Interviewer: The target is 4-aminobutyrate aminotransferase from an unclassified Methylobacterium, or possibly one domain of it: MPWFLSLLLLSGVLIGSVQAKEVRRTVDGKAGQDARIGLFGSITPDCKAERTPPVRIVQPPTHGTIIVGAGQTQVPASGGSCAGSAFPVLAIFYRPAADFAGEDTTILEFDSGLPEKQVQIVDVIIQR

The starting design is a 63-residue minibinder: EKYRIFFFFYQNSDGSLVLYALVATENGAKEVDLPKNYEDKDDYYIFRIKIGDEEIPLEIPKA

This is the structural model for those sequences.
Amino acid sequence: MPWFLSLLLLSGVLIGSVQAKEVRRTVDGKAGQDARIGLFGSITPDCKAERTPPVRIVQPPTHGTIIVGAGQTQVPASGGSCAGSAFPVLAIFYRPAADFAGEDTTILEFDSGLPEKQVQIVDVIIQR
Amino acid sequence: EKYRIFFFFYQNSDGSLVLYALVATENGAKEVDLPKNYEDKDDYYIFRIKIGDEEIPLEIPKA
């Protein structure tokens, strides 16, 4: 008596690793003040303003908040083909909680549109 | 040639300034070594991003 029922188990679970570049850095700040932890943006050769790439907070700080602000960078008037052009940037700030001084940490991920993710581990040292 | 530059600027706790960039073209992406020279103005720095024979100066606002 032939049994023709063969279950084809397609166990094709592929766990792909997203390649990331990690940078770890330390930023100083002062209690009661926002600390700028970085600027980031993008530039195109046609000198047009471009929407800044997204940022994601992978790990929020414990003793403060991340403030994402809009800013600009410019090409100076003597700067060749794009002279005087302005490009948007994200200005990333850490706002310490009231009365906080000490160490905190946050992890940010920046989506450049490239396969390699950009990850920054930012230690913040807030002095009184 | 069409390209896009993605850049990060920050200051380390030792006071050193860092600007690094990725240049993305239709042929792939490449991290760019930037000149360590920059101009220090009253309200901004000027960093120059070199891509092949081209150079793009950027005014980076001070904190």
């Amino acid at each position: 008596m032939p049994w023709f029922l063969s279950l084809l188990l397609l166990s094709g679970v592929l766990i792909g690793s997203v390649q990331a570049k990690e940078v770890r850095r330390t930023v100083d700040g002062k209690a009661g003040q926002d600390a700028r932890i970085g600027l980031f943006g993008s530039i195109t050769p046609d000198c047009k303003a471009e929407r800044t790439p997204p940022v994601r907070i992978v790990q929020p700080p414990t003793h403060g908040t991340i403030i994402v602000g809009a800013g600009q960078t410019q090409v100076p008037a003597s700067g060749g083909s794009c002279a005087g052009s302005a490009f948007p940037v994200l200005a990333i700030f850490y706002r310490p909680a009231a009365d906080f001084a000490g160490e905190d940490t946050t992890i940010l991920e920046f989506d450049s549109g490239l396969p390699e993710k950009q990850v920054q581990i930012v230690d913040v040292i807030i002095q009184r | 040639e069409k390209y896009r530059i993605f850049f990060f600027f920050y200051q380390n706790s030792d006071g050193s300034l860092v600007l690094y960039a990725l240049v993305a073209t239709e042929n792939g992406a490449k991290e760019v070594d930037l000149p360590k020279n920059y101009e220090d103005k009253d309200d901004y720095y000027i960093f120059r991003i070199k891509i092949g024979d081209e150079e793009i100066p950027l005014e980076i606002p001070k904190a």

How does it sit?

Designer: Its first strand pairs with a target strand, binder Ile5, Phe7 and Phe9 making backbone hydrogen bonds to target Ile43, Gly41 and Leu39. Its fifth strand runs along target Thr73 to Pro76. All structures and binding effects here are model predictions, not experimental findings.

Interviewer: Does tryptophan in place of the binder's Pro57 strengthen its hold?

Designer: No, predicted binding gets weaker. Proline rests against target Val75, Pro76 and Gly79, while the mutant has no reliable docked position. The large indole may fit this spot poorly.

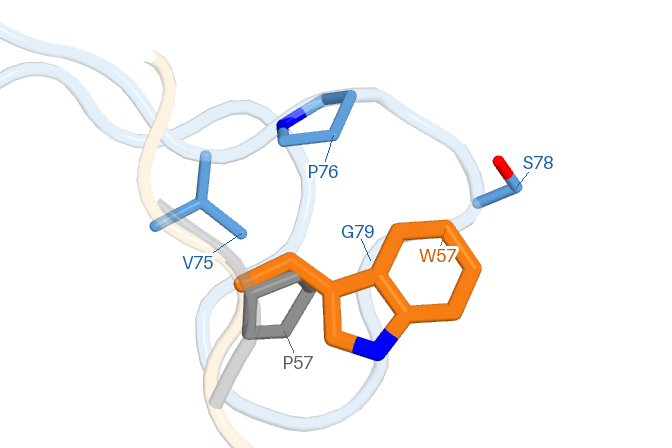
Tryptophan in place of Pro57 near target Val75, Pro76 and Gly79, with the old side chain gray, the new one orange and target residues blue. Only one of the repeated predictions is pictured each time, with dashes for its possible hydrogen bonds; the text goes by what most predictions agree on, which may be fewer bonds.

Interviewer: Should tyrosine in place of Glu31 enhance or reduce affinity?

Designer: It is expected to enhance it. A salt bridge to target Lys21 gives way to packing against Lys21, Glu116 and Gln118, plus a hydrogen bond to the Lys117 backbone. That broader contact probably outweighs the charge pair. This mutant becomes the parent sequence, which the next swaps build on and are compared with.

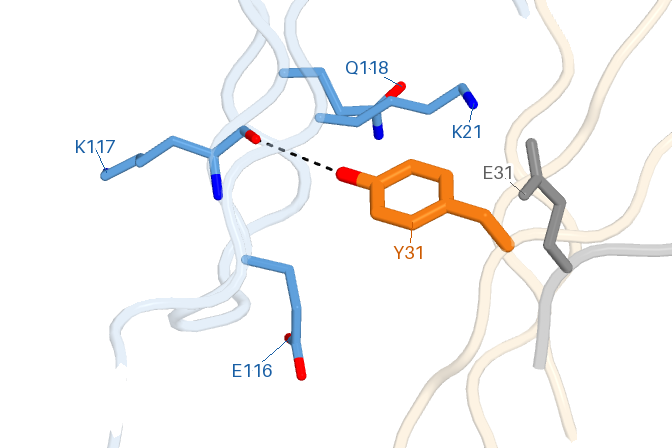
Tyrosine in place of Glu31, with target Lys21, Glu116, Lys117 and Gln118.

Interviewer: Does arginine in place of Lys62 weaken the interaction?

Designer: Yes, the model weakens it sharply and finds no dependable binding arrangement. Lysine only grazes target Arg36 and the charge is unchanged, so the contacts don't explain this.

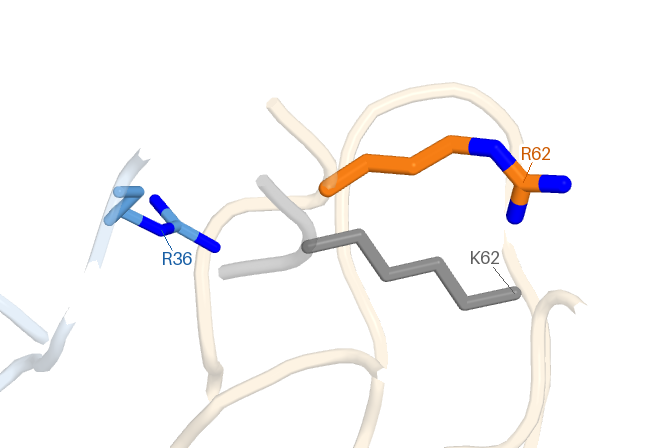
Arginine in place of Lys62, with target Arg36.

Interviewer: How does isoleucine in place of Pro57 compare with the parent sequence?

Designer: Binding is predicted to be severely impaired. Proline's fit against target Val75, Pro76 and Gly79 again gives way to uncertain docking, suggesting that hydrophobicity alone cannot replace the ring.

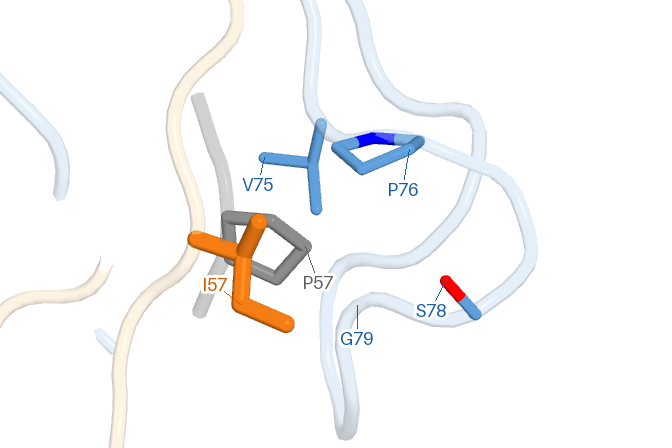
Isoleucine in place of Pro57, with target Val75, Pro76 and Gly79.

Interviewer: Is serine in place of Leu22 likely to hurt?

Designer: No, it should help predicted binding. Leucine lies against target Leu114, whereas serine hydrogen-bonds to the backbone of target Ser112. A small hydroxyl seems to suit this loop, though contacts also shift elsewhere, with binder Arg4 gaining a hydrogen bond to target Ser42. Ser22 joins the parent sequence.

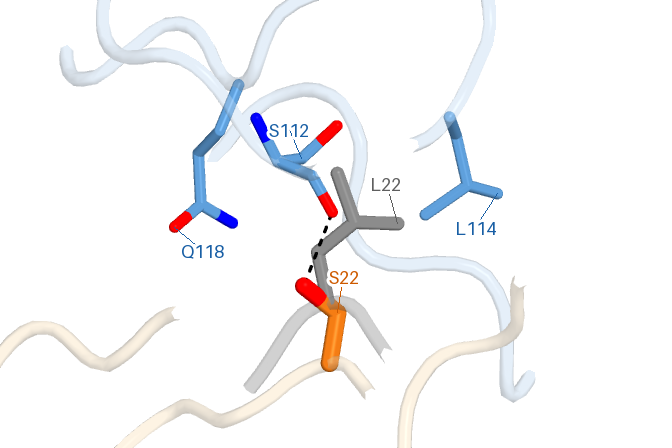
Serine in place of Leu22, with target Ser112, Leu114 and Gln118.

Interviewer: Does tyrosine in place of Phe6 strengthen binding?

Designer: No, computed binding weakens. The ring still meets target Pro53 and Asp111 to Gly113 but leaves Phe40 and Ser42, perhaps shifting to accommodate the hydroxyl.

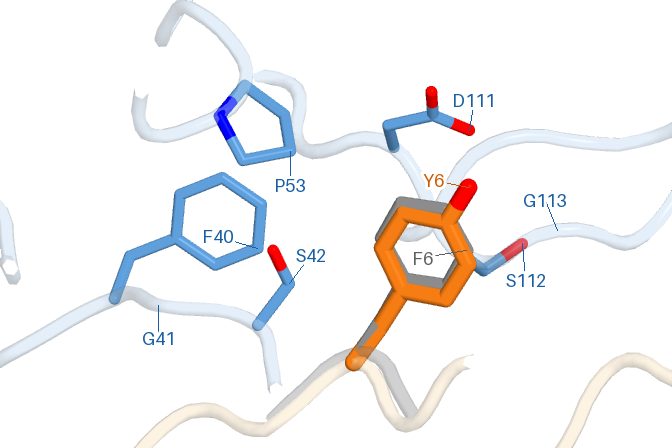
Tyrosine in place of Phe6, with target Phe40, Ser42, Pro53 and Ser112.

Interviewer: Would lysine in place of Arg4 raise or lower affinity?

Designer: It is expected to lower it greatly. Lysine forms a salt bridge with target Glu50 but gives up arginine's hydrogen bond to Ser42 and packing against Ser42 and Thr44. Binder Ala29 and Tyr31 also lose target Leu114, so the cost may be spread out.

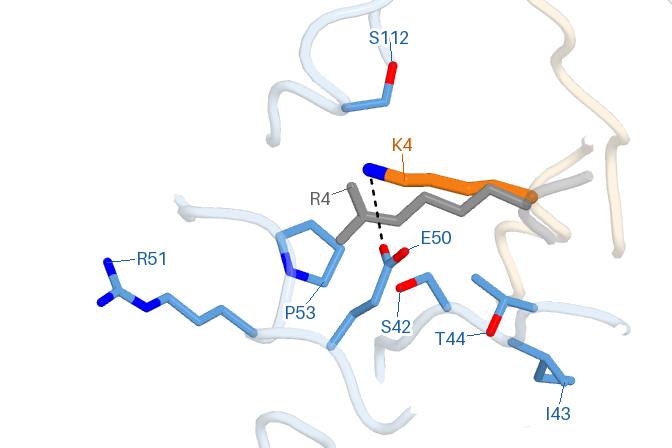
Lysine in place of Arg4, with target Ser42, Thr44 and Glu50.

Interviewer: Does alanine in place of Phe9 weaken the interaction?

Designer: Yes, by a lot in the prediction. The backbone hydrogen bond to target Leu39 survives, but the packing against it goes, and binder Ser13 comes off target Thr26. The ring may steady this end of the strand.

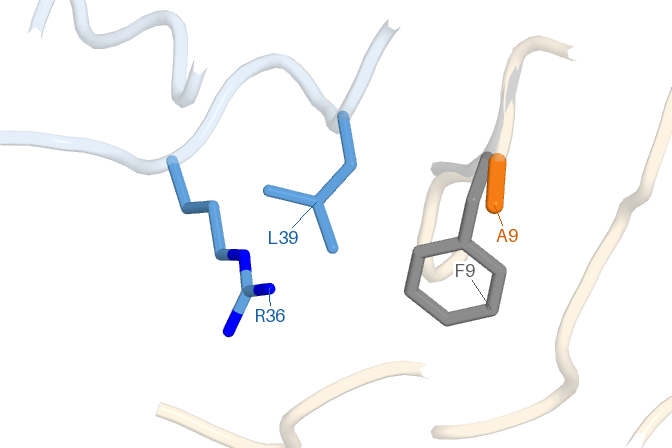
Alanine in place of Phe9, with target Arg36 and Leu39.

Interviewer: What is the outlook for valine in place of Phe9?

Designer: Modelled binding falls far below the parent sequence's. Valine keeps the backbone bond to target Leu39 without packing against it, and binder Ser13 loses its bond to target Thr26. Valine favors strands but seems too short here.

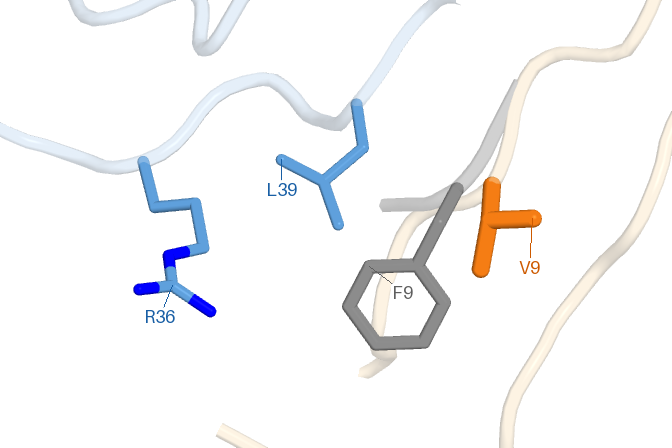
Valine in place of Phe9, with target Arg36 and Leu39.

Interviewer: Does it hurt to combine lysine in place of Arg4, tyrosine in place of Phe6, and glutamate in place of both Gln11 and Tyr20?

Designer: No, the set is predicted to help, and all four enter the parent sequence. Binder Glu20 trades tyrosine's packing against target Ala20 and Val23 for a salt bridge to Lys21 and a hydrogen bond to Gln118. Binder Lys4 pairs with target Glu50 and touches Ser42, Tyr6 sits much as it did alone, and Glu11 remains peripheral. Lys4 and Tyr6 each fare worse singly, so context evidently matters, but no one swap can take the credit.

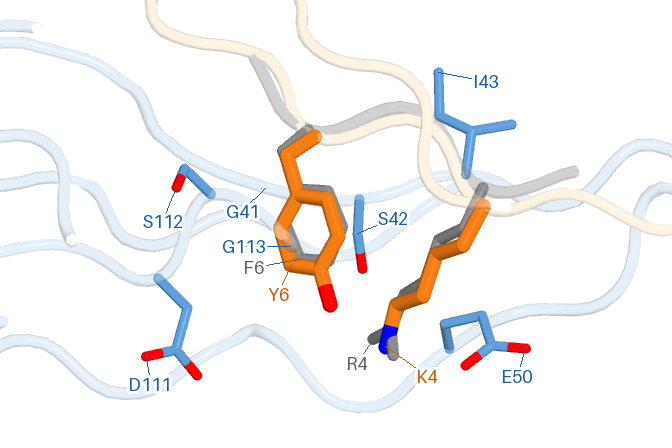
Tyrosine in place of Phe6 and lysine in place of Arg4, with target Ser42, Glu50 and Ser112.

Interviewer: On this parent sequence, does alanine in place of Phe9 strengthen the hold?

Designer: No, predicted binding is much weaker again. Packing against target Leu39 disappears, as does binder Ser13's bond to target Thr26. The need for a large side chain seems to persist.

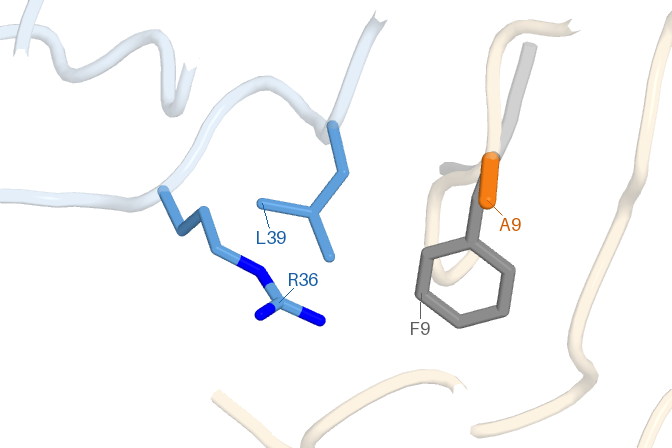
Alanine in place of Phe9, beside target Arg36 and Leu39.

Interviewer: Which way does affinity move with asparagine in place of Glu20, methionine in place of Leu58, isoleucine in place of Pro61 and arginine in place of Ala63?

Designer: It is expected to drop steeply. Asparagine loses the salt bridge to target Lys21, and methionine shifts from target Ile43 to Thr73 and Phe87. Isoleucine gives up proline's contacts with target Arg36 and Leu39, while arginine only brushes Arg36. Any of these could contribute.

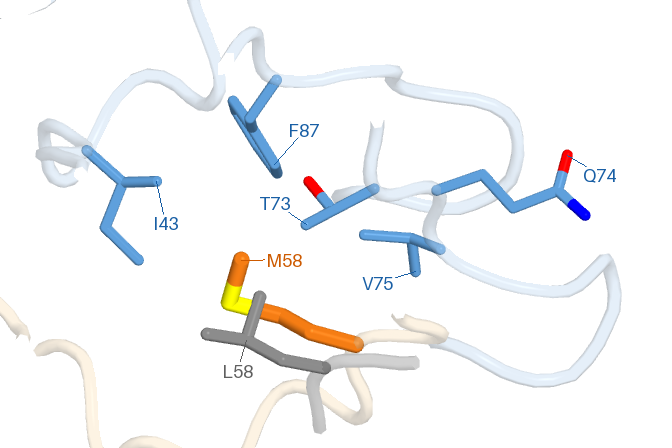
Methionine in place of Leu58, with target Ile43, Thr73 and Phe87.

Interviewer: Is the interaction weakened by histidine in place of Phe7, leucine in place of Ile56, phenylalanine in place of Pro57 and methionine in place of Leu58?

Designer: Yes, heavily in the model, with no trustworthy placement. Phe7 normally covers target Gly41 to Ile43, Thr73 and Val89, a partly hydrophobic patch that may suit polar histidine poorly. Losing Pro57 could also be enough, so the cause stays open.

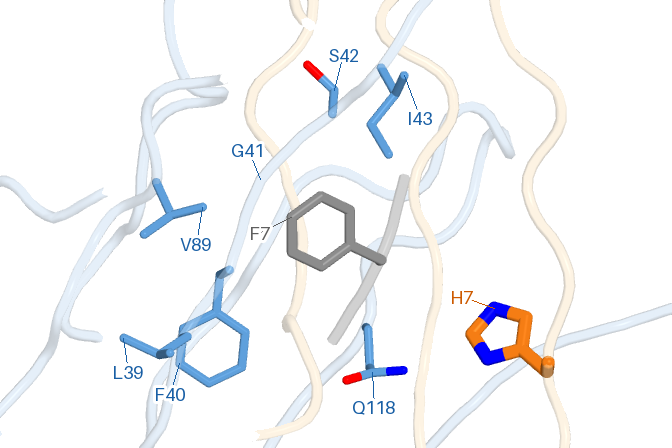
Histidine in place of Phe7, with the mutant laid onto the parent sequence's pose near target Gly41, Ile43 and Val89.

Interviewer: What do you expect from tryptophan in place of both Ile5 and Phe8, valine in place of Ile56 and serine in place of Ile60?

Designer: Predicted binding is far poorer, and the docking is unresolved. In the parent sequence, Ile5 pairs with target Ile43, and Phe8 nestles against target Phe40, Phe110, Ser112 and Gln118. Tryptophans might crowd that strand, or changing the other two isoleucines, which hardly reach the target, might unsettle the fold.

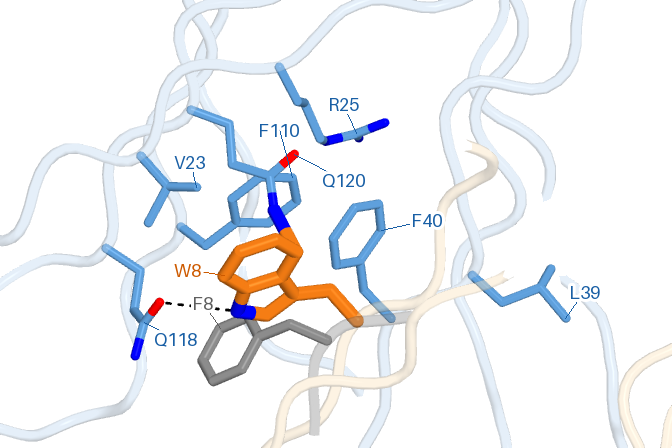
Tryptophan in place of Phe8, with target Phe40, Phe110 and Gln118.

Interviewer: Is alanine in place of Pro61 likely to hurt?

Designer: Yes, the model suggests it hurts badly. The backbone hydrogen bond to target Arg36 and the packing against Leu39 both go. Proline's rigidity probably positions the binder's tail.

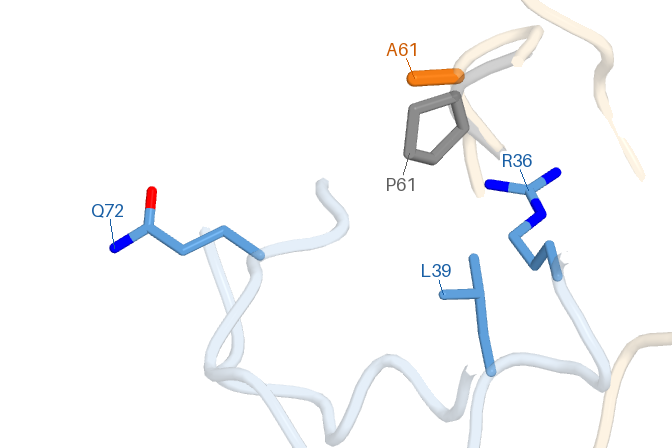
Alanine in place of Pro61, with target Arg36, Leu39 and Gln72.

Interviewer: Does methionine in place of Glu1 strengthen binding?

Designer: No, computed binding stays roughly where it was. Either residue only skims target Pro45, and the parent sequence keeps glutamate.

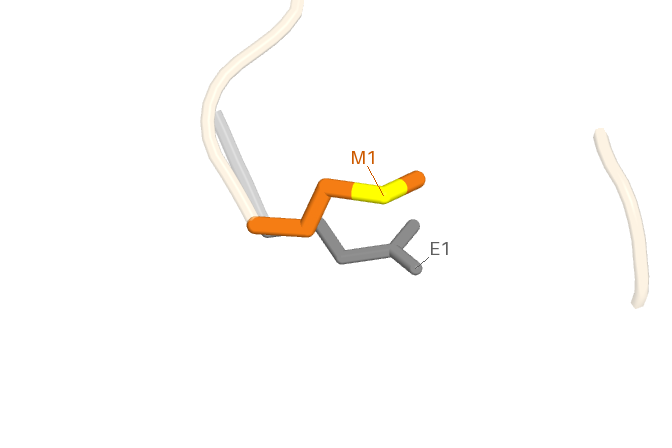
Methionine in place of Glu1, with no target residue close enough to draw.

Interviewer: Is threonine in place of Pro57 enhancing or reducing?

Designer: It is expected to reduce affinity. Threonine still touches target Pro76 and Gly79 and adds hydrogen bonds to the Gly79 backbone, but loses Val75. Those bonds apparently cannot repay proline's shape and backbone restraint.

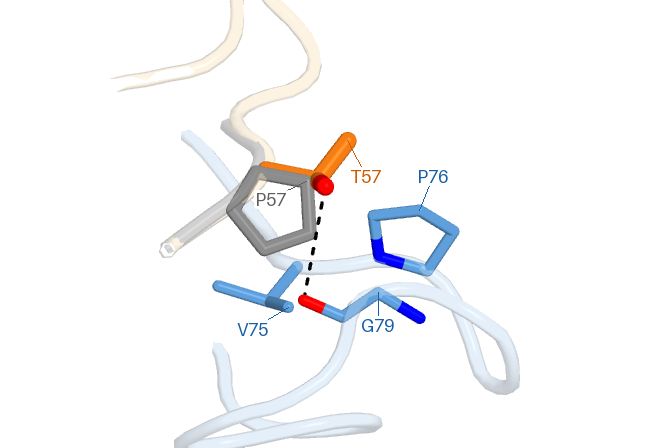
Threonine in place of Pro57, with target Val75, Pro76 and Gly79.

Interviewer: Does tryptophan in place of Tyr3 weaken the interaction?

Designer: No, it is essentially unaffected in the prediction. Contact spreads from target Pro45 to Ile43 and Thr44 without evident benefit, so tyrosine stays.

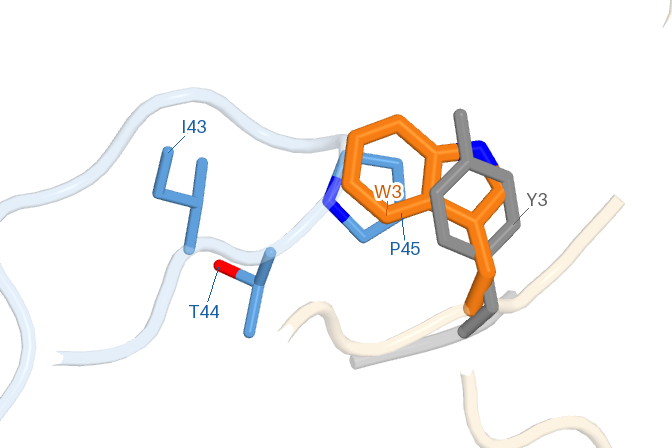
Tryptophan in place of Tyr3, with target Ile43, Thr44 and Pro45.

Interviewer: How does a mutant fare with alanine in place of both Phe9 and Pro57, tyrosine in place of Glu20 and histidine in place of Tyr31?

Designer: Its predicted binding is greatly impaired. The alanines lose packing against target Leu39 and Val75, tyrosine gives up the salt bridge to target Lys21, and histidine retains only a glancing touch of target Leu114. Ala9 is costly even alone, but the others' shares are unknown.

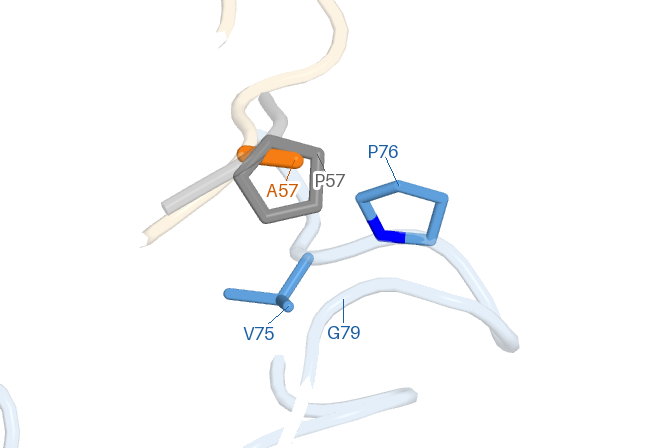
Alanine in place of Pro57, with target Val75, Pro76 and Gly79.

Interviewer: Which design is best overall?

Designer: The one carrying Lys4, Tyr6, Glu11, Glu20, Ser22 and Tyr31. It has a confidently modelled interface and is predicted to bind far better than the start: EKYKIYFFFYENSDGSLVLEASVATENGAKYVDLPKNYEDKDDYYIFRIKIGDEEIPLEIPKA

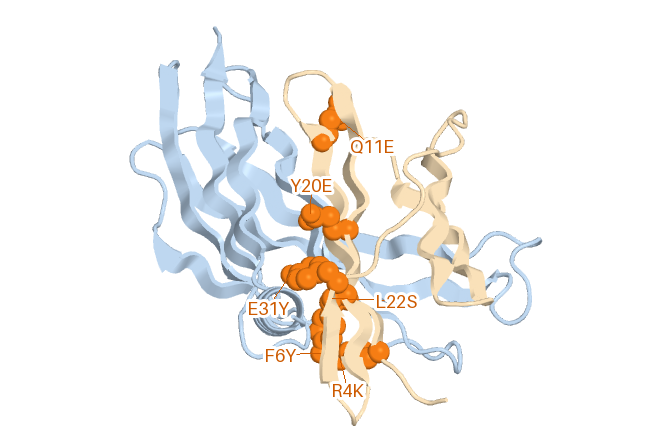
The whole final complex, with the target pale blue, the binder pale orange and side chains differing from the start as orange spheres.

Interviewer: What does this target want from a binder?

Designer: The predictions favor a strand paired with target Leu39 to Ile43, with aromatic rings at binder positions 7 to 9. The evidence is clearest for Phe9 against target Leu39, since Phe7 and Phe8 change only alongside other swaps. They also favor binder prolines at 57, against target Val75 and Pro76, and at 61, by target Arg36 and Leu39.

Binder position 31 prefers tyrosine beside target Lys21 and Gln118, and position 22 a small hydroxyl near the target Ser112 backbone. Binder Glu20 facing target Lys21 is supported only as part of a set with Lys4, Tyr6 and Glu11, while positions 1 and 3 appear tolerant. In the binder, the predictions argue against shrinking Phe9, replacing either proline, or assuming that a conservative swap such as arginine in place of Lys62 is harmless.